# Designing a nanobody against a DUF29 family protein

The target is a DUF29 family protein from Cyanobacteriota: MTQELVDLRRSIVEGRYTDALAIVDELEGMSRQAILRNIQAFVRILLIHLIKNQLEQQLSNSWAASIRNSIVEIKRLNLKDNKTSYYLDLDEWDSTLEDEFESAIRDASVEVLNGSYSEFQISEMVDREQVIMMARKLLRLTYSHTVKELPAIVSESLTQFPGGEDWKAGRKNSK

The starting nanobody, numbered sequentially along its chain rather than by an antibody scheme: QVQLQESGGGLVQAGGSLRLSCAASGNRVGLLKLGWYRQAPGKEREFVAAIWTSGTTKYADSVKGRFTISRDNAKNTVYLQMNSLKPEDTAVYYCASVVGDYWGQGTQVTVSS

Here is the predicted structure of the unmutated complex.
Amino acid sequence: MTQELVDLRRSIVEGRYTDALAIVDELEGMSRQAILRNIQAFVRILLIHLIKNQLEQQLSNSWAASIRNSIVEIKRLNLKDNKTSYYLDLDEWDSTLEDEFESAIRDASVEVLNGSYSEFQISEMVDREQVIMMARKLLRLTYSHTVKELPAIVSESLTQFPGGEDWKAGRKNSK
Amino acid sequence: QVQLQESGGGLVQAGGSLRLSCAASGNRVGLLKLGWYRQAPGKEREFVAAIWTSGTTKYADSVKGRFTISRDNAKNTVYLQMNSLKPEDTAVYYCASVVGDYWGQGTQVTVSS
């Protein structure tokens, strides 16, 4: 039980309705923040795999699945209960993408290019603007497609990413 | 291993233009991001411009609007078009691979007033 719910009940019982409305406003802010934190977690997973895709110039079934799942879960979280509006609109992604980018580099560095480079080297290698642009391209799909449609649409978009045509054709990456 | 060979340096009047070329070869990872650096007499080497295989570019503030970096991925060649040259642009220009710390031998650019 949160202290805010306890205080809300008490304020209503005691007839303090201005206080109750202030607590409702606080609870709405807390709910928004919880949703945004979950979105950030999936944005980081998305960015990790876009960084791997860029540096390796390939896709795998595993990486494609991680990208698809992240996009679907971002839409589920970002679409409000009214099913017509979003917590983050299309033009509001840059700060979230920038905030999660450094963590995504660190996490990607663990295994990208056989773990052969430090996170500082990976940071220098990665084309940050291109990764962010590709992330925005995929995030845009969430505003024009339903959750049911998204997996197929994301997969089709990924065929145009580095190594996407080989992945589509089932061709194995060169050793 | 990355091999880098610069060309196109020379003497030019202030306000003039030069185009530097860098022929690059080596492993794919080493060629992902290529750049130009320069070193004037008595100064430390400084960043000029960089370009990724994607075509994304970055420039030092001192050269923005005057210099343009480009690359031909089929030829693995990077170019630096230098316009509106100033005497302070006088330096040895190096092509570099950022990953792996590979450098060319440099090409001299001298801008006379």

Every structure and outcome here was computed, and none was measured in an assay.

## The CDR3 and CDR2 loops

The first candidate carried V99W, in the nanobody's CDR3, where Val99 lay against the target's Tyr117 and Met125. Predicted affinity was lower than for the starting design. Tryptophan touched the same residues, so its extra bulk found no new partner, and its rigid rings may have fitted the spot less comfortably.

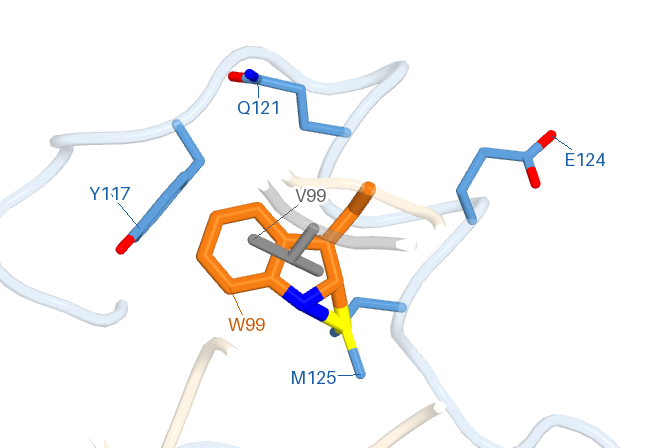
V99W beside the target's Tyr117, Gln121, Glu124 and Met125, with the old side chain in gray, the new one in orange and target residues in blue. These views use one predicted model apiece and draw its polar contacts as dashes; only those that persist from model to model count as bonds in the text.

In CDR2, T56I replaced a threonine that hydrogen-bonded to the target's Asp127 and rested against both it and Glu129. This gave a much lower predicted affinity, and the nanobody could no longer be placed reliably on the target. Isoleucine has no hydroxyl, so the likely cost was trading a hydrogen bond for a greasy group beside acidic side chains.

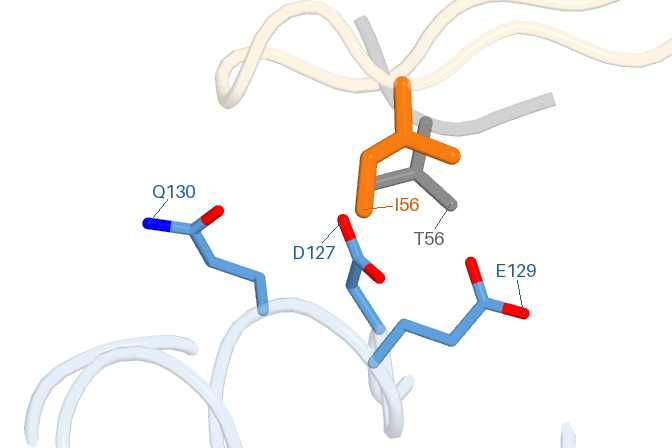
T56I with the target's Asp127, Glu129 and Gln130.

G100N added a side chain in CDR3, where Gly100 had made no consistent contact with the target. Predicted affinity was higher, making this the best design so far. Asn100 formed a hydrogen bond with the target's Tyr117. The nanobody's Arg28 also gained contact with the target's Glu56, including a hydrogen bond to its backbone, and Val99 now reached the target's Gln121. The benefit may have come from the new bond, from a better seating of the loops, or from both.

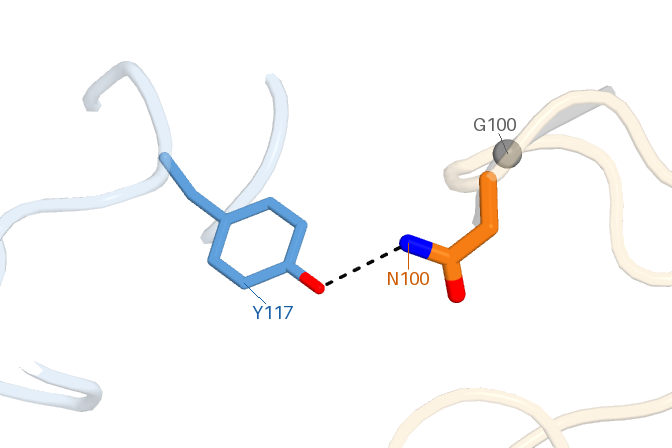
G100N and the target's Tyr117.

With Asn100 carried forward, the next mutation was S54R. The CDR2 serine had hydrogen-bonded to the target's Asp127 and leaned on Gln130. Predicted affinity came out far lower, with no dependable binding arrangement. Arginine can pair well with aspartate, but it is probably too long to do so from a position close enough for serine to reach.

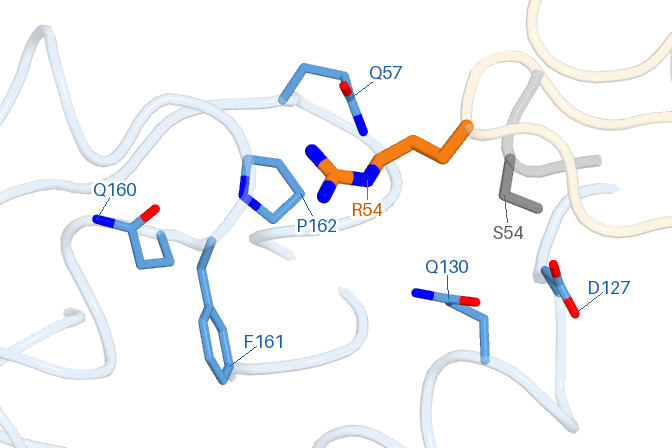
S54R among the target's Gln57, Asp127, Gln130 and Phe161.

W52N changed the CDR2 tryptophan, which lay across the target's Val126 and Asp127 and hydrogen-bonded to the backbone of Met125. The candidate had much lower predicted affinity than the best design so far, and its position on the target was uncertain. Asparagine can donate a hydrogen bond, but it presumably could not match the reach and broad packing surface of the indole ring.

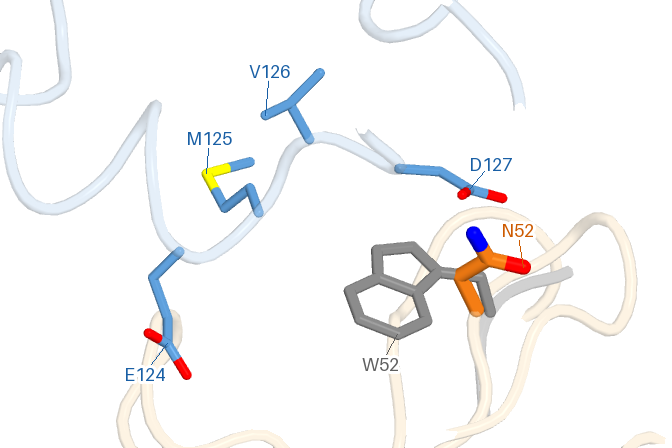
W52N overlaid on the earlier design's pose, with the target's Glu124, Met125, Val126 and Asp127.

T56L returned to the threonine that bonded to the target's Asp127 and touched Glu129. Again the predicted affinity was far lower, and no convincing complex emerged. Leucine branches farther from the backbone than isoleucine does, so their shared outcome suggested that rearranging a hydrocarbon side chain could not make up for the missing hydroxyl.

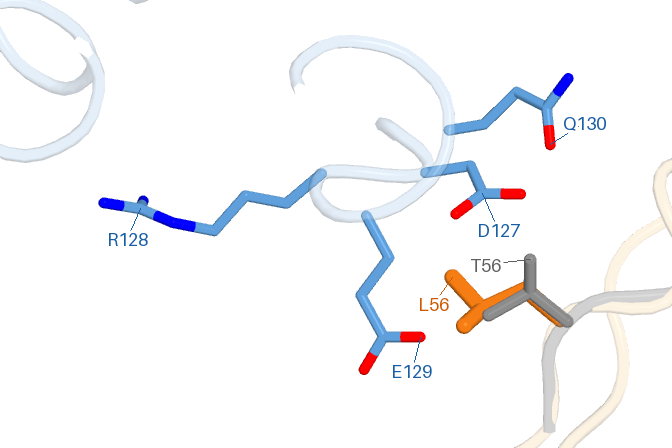
T56L superimposed on the earlier design's pose, near the target's Asp127, Arg128, Glu129 and Gln130.

## CDR1, from Leu55 to Tyr117 on the target

V29L lengthened a CDR1 side chain that sat against the target's Leu113 and Tyr117. The result was a lower predicted affinity. Leucine kept those partners and added Met125, but the nanobody's Arg28 lost its hold on the target's Glu56, and Val99 no longer touched Gln121. These contacts had arrived with G100N, and the larger residue may have nudged the loops out of that arrangement.

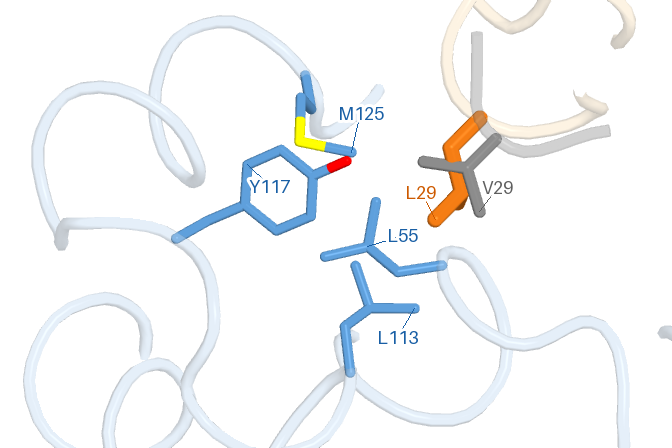
V29L with the target's Leu55, Leu113, Tyr117 and Met125.

Next door, R28H replaced an arginine that hydrogen-bonded to the backbone of the target's Leu55 and Glu56 and lay along Glu56 and Gln57. Predicted affinity was lower here too. Histidine retained only the bond to Leu55. Farther away, the nanobody's Asn100 lost its bond to the target's Tyr117, and Thr56 slipped off Glu129. A shorter, mostly neutral side chain probably could not span this stretch of the target as arginine had.

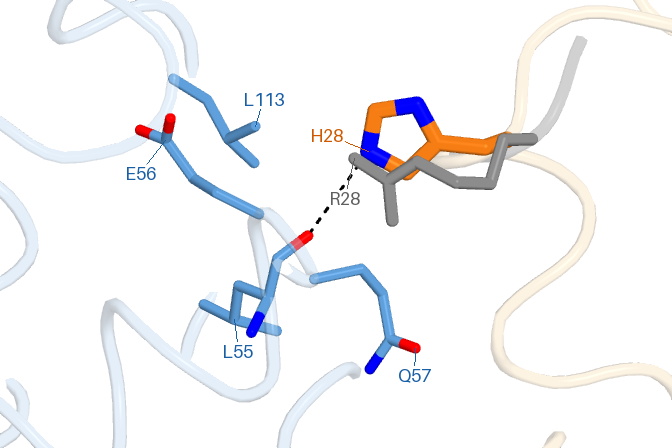
R28H next to the target's Leu55, Glu56, Gln57 and Leu113.

## CDR2 around the target's Asp127

S54H put a ring in place of the serine that bonded to the target's Asp127 and touched Gln130. Against the best design so far, predicted affinity was much lower. Histidine still made a hydrogen bond to Asp127 and packed against it and Gln130, but the whole nanobody shifted. Its Arg28 lost the target's Gln57 and the backbone bond to Glu56, while Thr56 lost Glu129. Taken with the arginine result, this suggested that position 54 needs a small residue as well as a polar one.

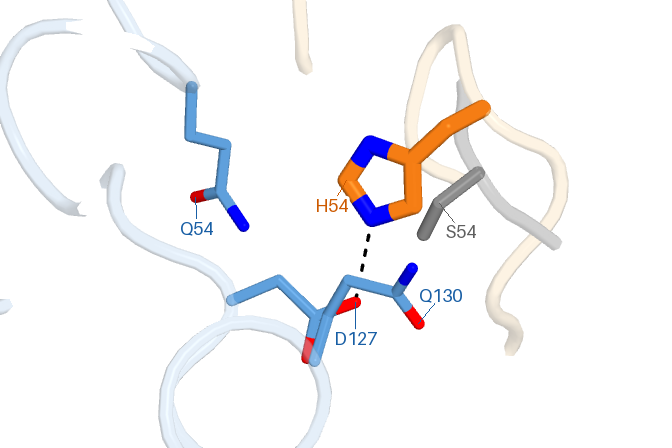
S54H with the target's Gln54, Asp127 and Gln130.

T56V was a closely matched substitution for the threonine facing the target's Asp127 and Glu129, since valine has nearly the same shape, with a methyl in place of the hydroxyl. Predicted affinity was far lower, and the model offered no trustworthy placement. With size essentially unchanged, this was the clearest sign that the hydroxyl itself mattered, most likely through its bond to Asp127.

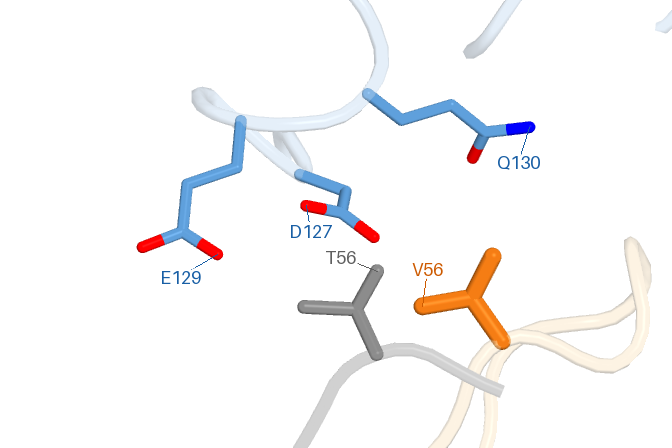
T56V facing the target's Asp127, Glu129 and Gln130.

T56K exchanged the same threonine, and its bond to the target's Asp127, for a positive charge beside Asp127 and Glu129. A much lower predicted affinity followed, again without a well-defined complex. Complementary charge was evidently not enough. Lysine carries its amine at the end of a long, flexible chain, which probably could not reproduce the short, well-aimed bond of threonine.

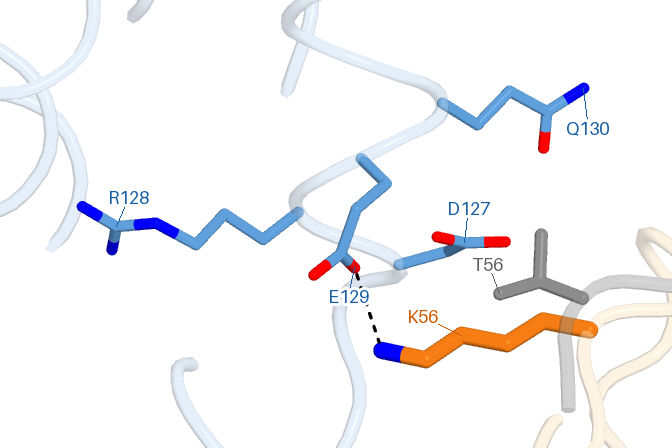
T56K near the target's Asp127, Arg128, Glu129 and Gln130.

## The target surface around Met125

V99G removed the CDR3 side chain that, in the best design so far, contacted the target's Tyr117, Gln121, Glu124 and Met125. Predicted affinity was far lower, and how the nanobody would sit was left unresolved. Glycine leaves nothing to cover the tyrosine ring and the methionine, and it also makes a loop more flexible. Either effect could have contributed.

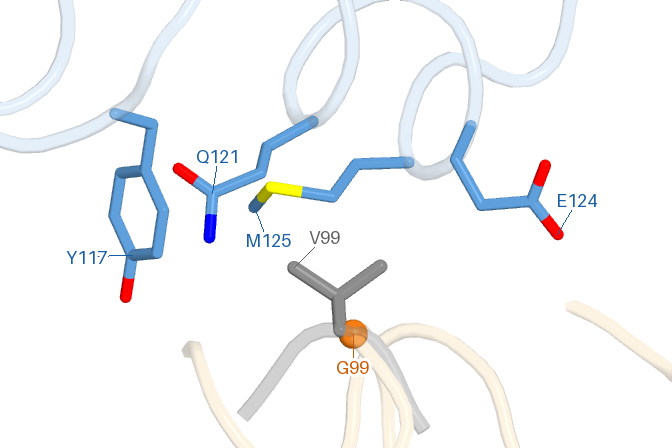
V99G laid onto the earlier design's pose, with the target's Tyr117, Gln121, Glu124 and Met125.

V99L instead enlarged that valine by one carbon, amid the same Tyr117, Gln121, Glu124 and Met125 of the target. This gave a higher predicted affinity, and the candidate became the best design so far, carrying G100N/V99L. Leucine kept all of valine's partners, and the neighboring Val98 of the nanobody came into contact with Met125. A slightly longer aliphatic side chain probably filled the space more snugly. The gain came even though the bond from Asn100 to the target's Tyr117 disappeared, so that bond did not seem essential.

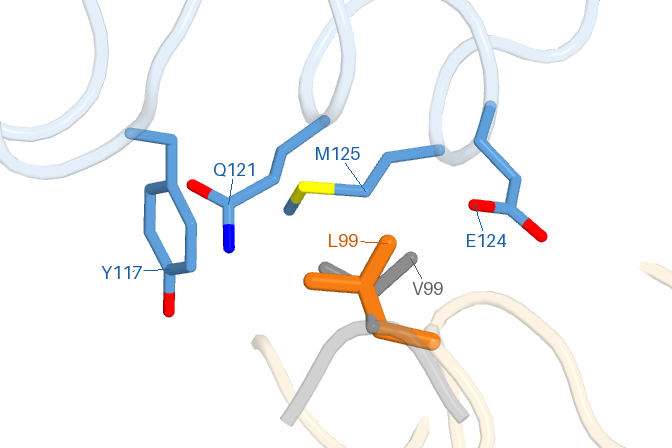
V99L against the target's Tyr117, Gln121, Glu124 and Met125.

On this new background, L32V shortened a CDR1 leucine that rested on the target's Leu55. Predicted affinity was much lower. Valine still touched Leu55, but the nanobody's Arg28 lost its bond to that residue's backbone and picked up a contact with Asn173, near the target's C-terminus. Thr56 of the nanobody also left the target's Glu129. Leucine's length may have helped hold CDR1 where Arg28 could make its bond.

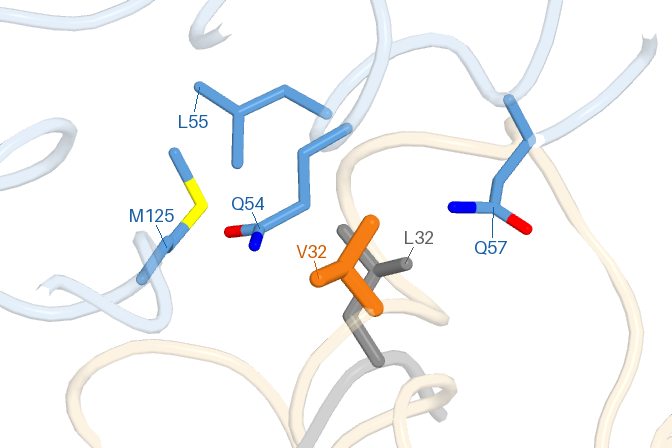
L32V with the target's Gln54, Leu55, Gln57 and Met125.

L99F brought an aromatic ring to the CDR3 position where leucine met the target's Tyr117, Gln121, Glu124 and Met125. Relative to the leucine design, predicted affinity was far lower. Phenylalanine touched the same residues, but across the interface the nanobody's Trp52 lost the target's Val126, and Thr56 lost Glu129. As with tryptophan earlier, a flat, rigid side chain seemed a poor match, and here it may have tilted CDR2 away from its partners.

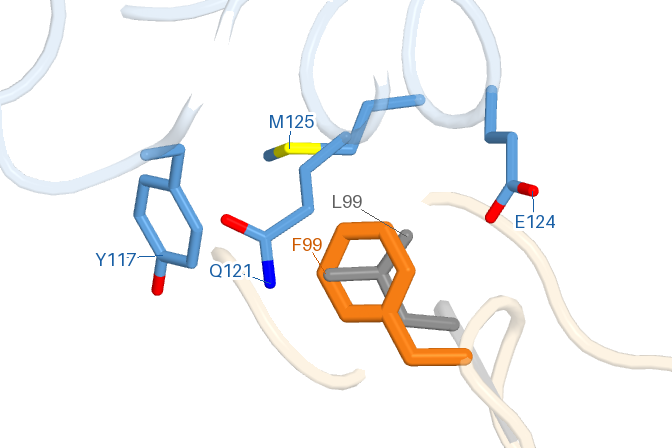
L99F beside the target's Tyr117, Gln121, Glu124 and Met125.

V29W placed the largest side chain where the CDR1 valine contacted the target's Leu113 and Tyr117. The candidate's predicted affinity was much lower. Tryptophan kept those partners, reached Leu55 and Met125, and hydrogen-bonded to Tyr117, while the nanobody's Leu32 also gained Met125. However, Arg28 lost its backbone bond to the target's Leu55 and its contact with Glu56, and Thr56 lost Glu129. As with V29L, extra local contact came with a disturbed Arg28, suggesting that bulk here displaces the loop.

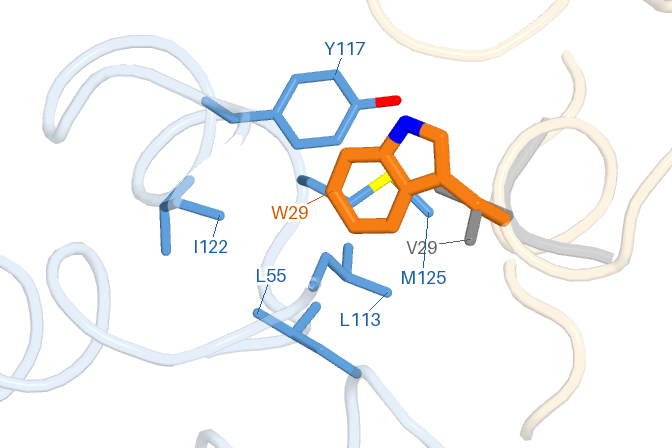
V29W among the target's Leu55, Leu113, Tyr117, Ile122 and Met125.

W52H substituted a smaller aromatic ring for the CDR2 tryptophan that covered the target's Val126 and Asp127 and bonded to the Met125 backbone. Predicted affinity was far lower, and no binding mode could be assigned with confidence. Histidine offers both a ring and a hydrogen-bond donor, yet it fared like asparagine, which pointed to the size and reach of the full indole as the important features.

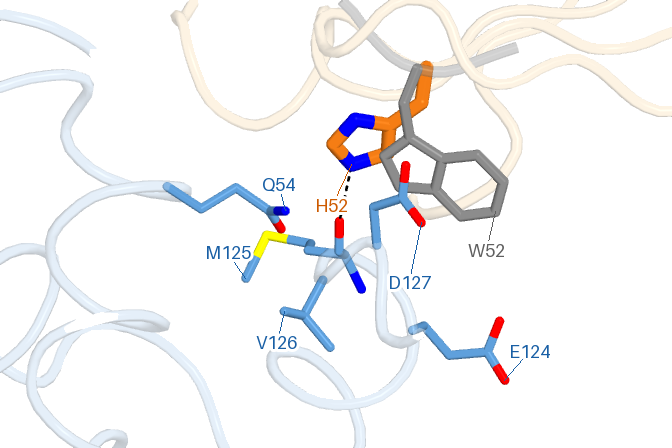
W52H with the target's Gln54, Glu124, Met125, Val126 and Asp127.

## What this target wants from a binder

The best design overall was G100N/V99L, with a much higher predicted affinity than the starting nanobody and a confidently modelled interface.

Its sequence: QVQLQESGGGLVQAGGSLRLSCAASGNRVGLLKLGWYRQAPGKEREFVAAIWTSGTTKYADSVKGRFTISRDNAKNTVYLQMNSLKPEDTAVYYCASVLNDYWGQGTQVTVSS

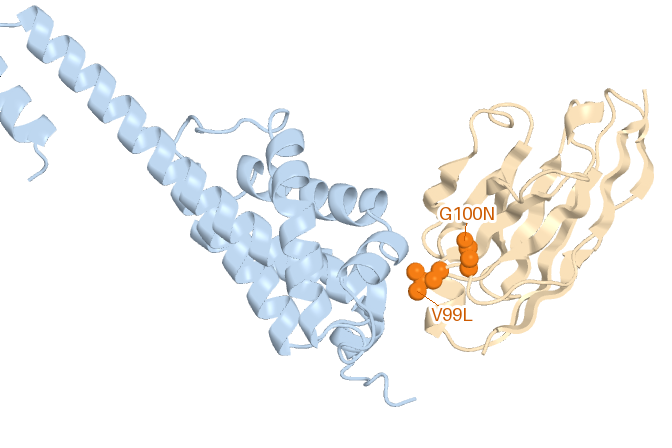
The final complex, with the target in pale blue, the nanobody in pale orange and the side chains that differ from the start as orange spheres.

Around the target's Met125 to Gln130, the predictions favored keeping CDR2 as it began. That meant a large Trp52 to cover Val126 and bond to the Met125 backbone, and small hydroxyl side chains, Ser54 and Thr56, to bond to Asp127. Hydrocarbon replacements at 56, a bulky ring at 54 and long positive side chains at either position were all strongly disfavored, despite the acidic surface.

At the target's Tyr117 and Met125, the predictions favored aliphatic side chains of closely matched size. Leucine did best at nanobody position 99, supported by Val98, while glycine and aromatic rings did poorly. Asparagine was preferred to glycine at 100, although its own hydrogen bond did not persist in the final model.

In CDR1, the favored residues were a compact Val29 against the target's Leu113 and Tyr117, a full-length Leu32 against Leu55, and a long Arg28 reaching Leu55's backbone and Glu56. Throughout, the predictions favored side chains that fit without unsettling the other loops, and disfavored bulk that added local contacts at the expense of those elsewhere.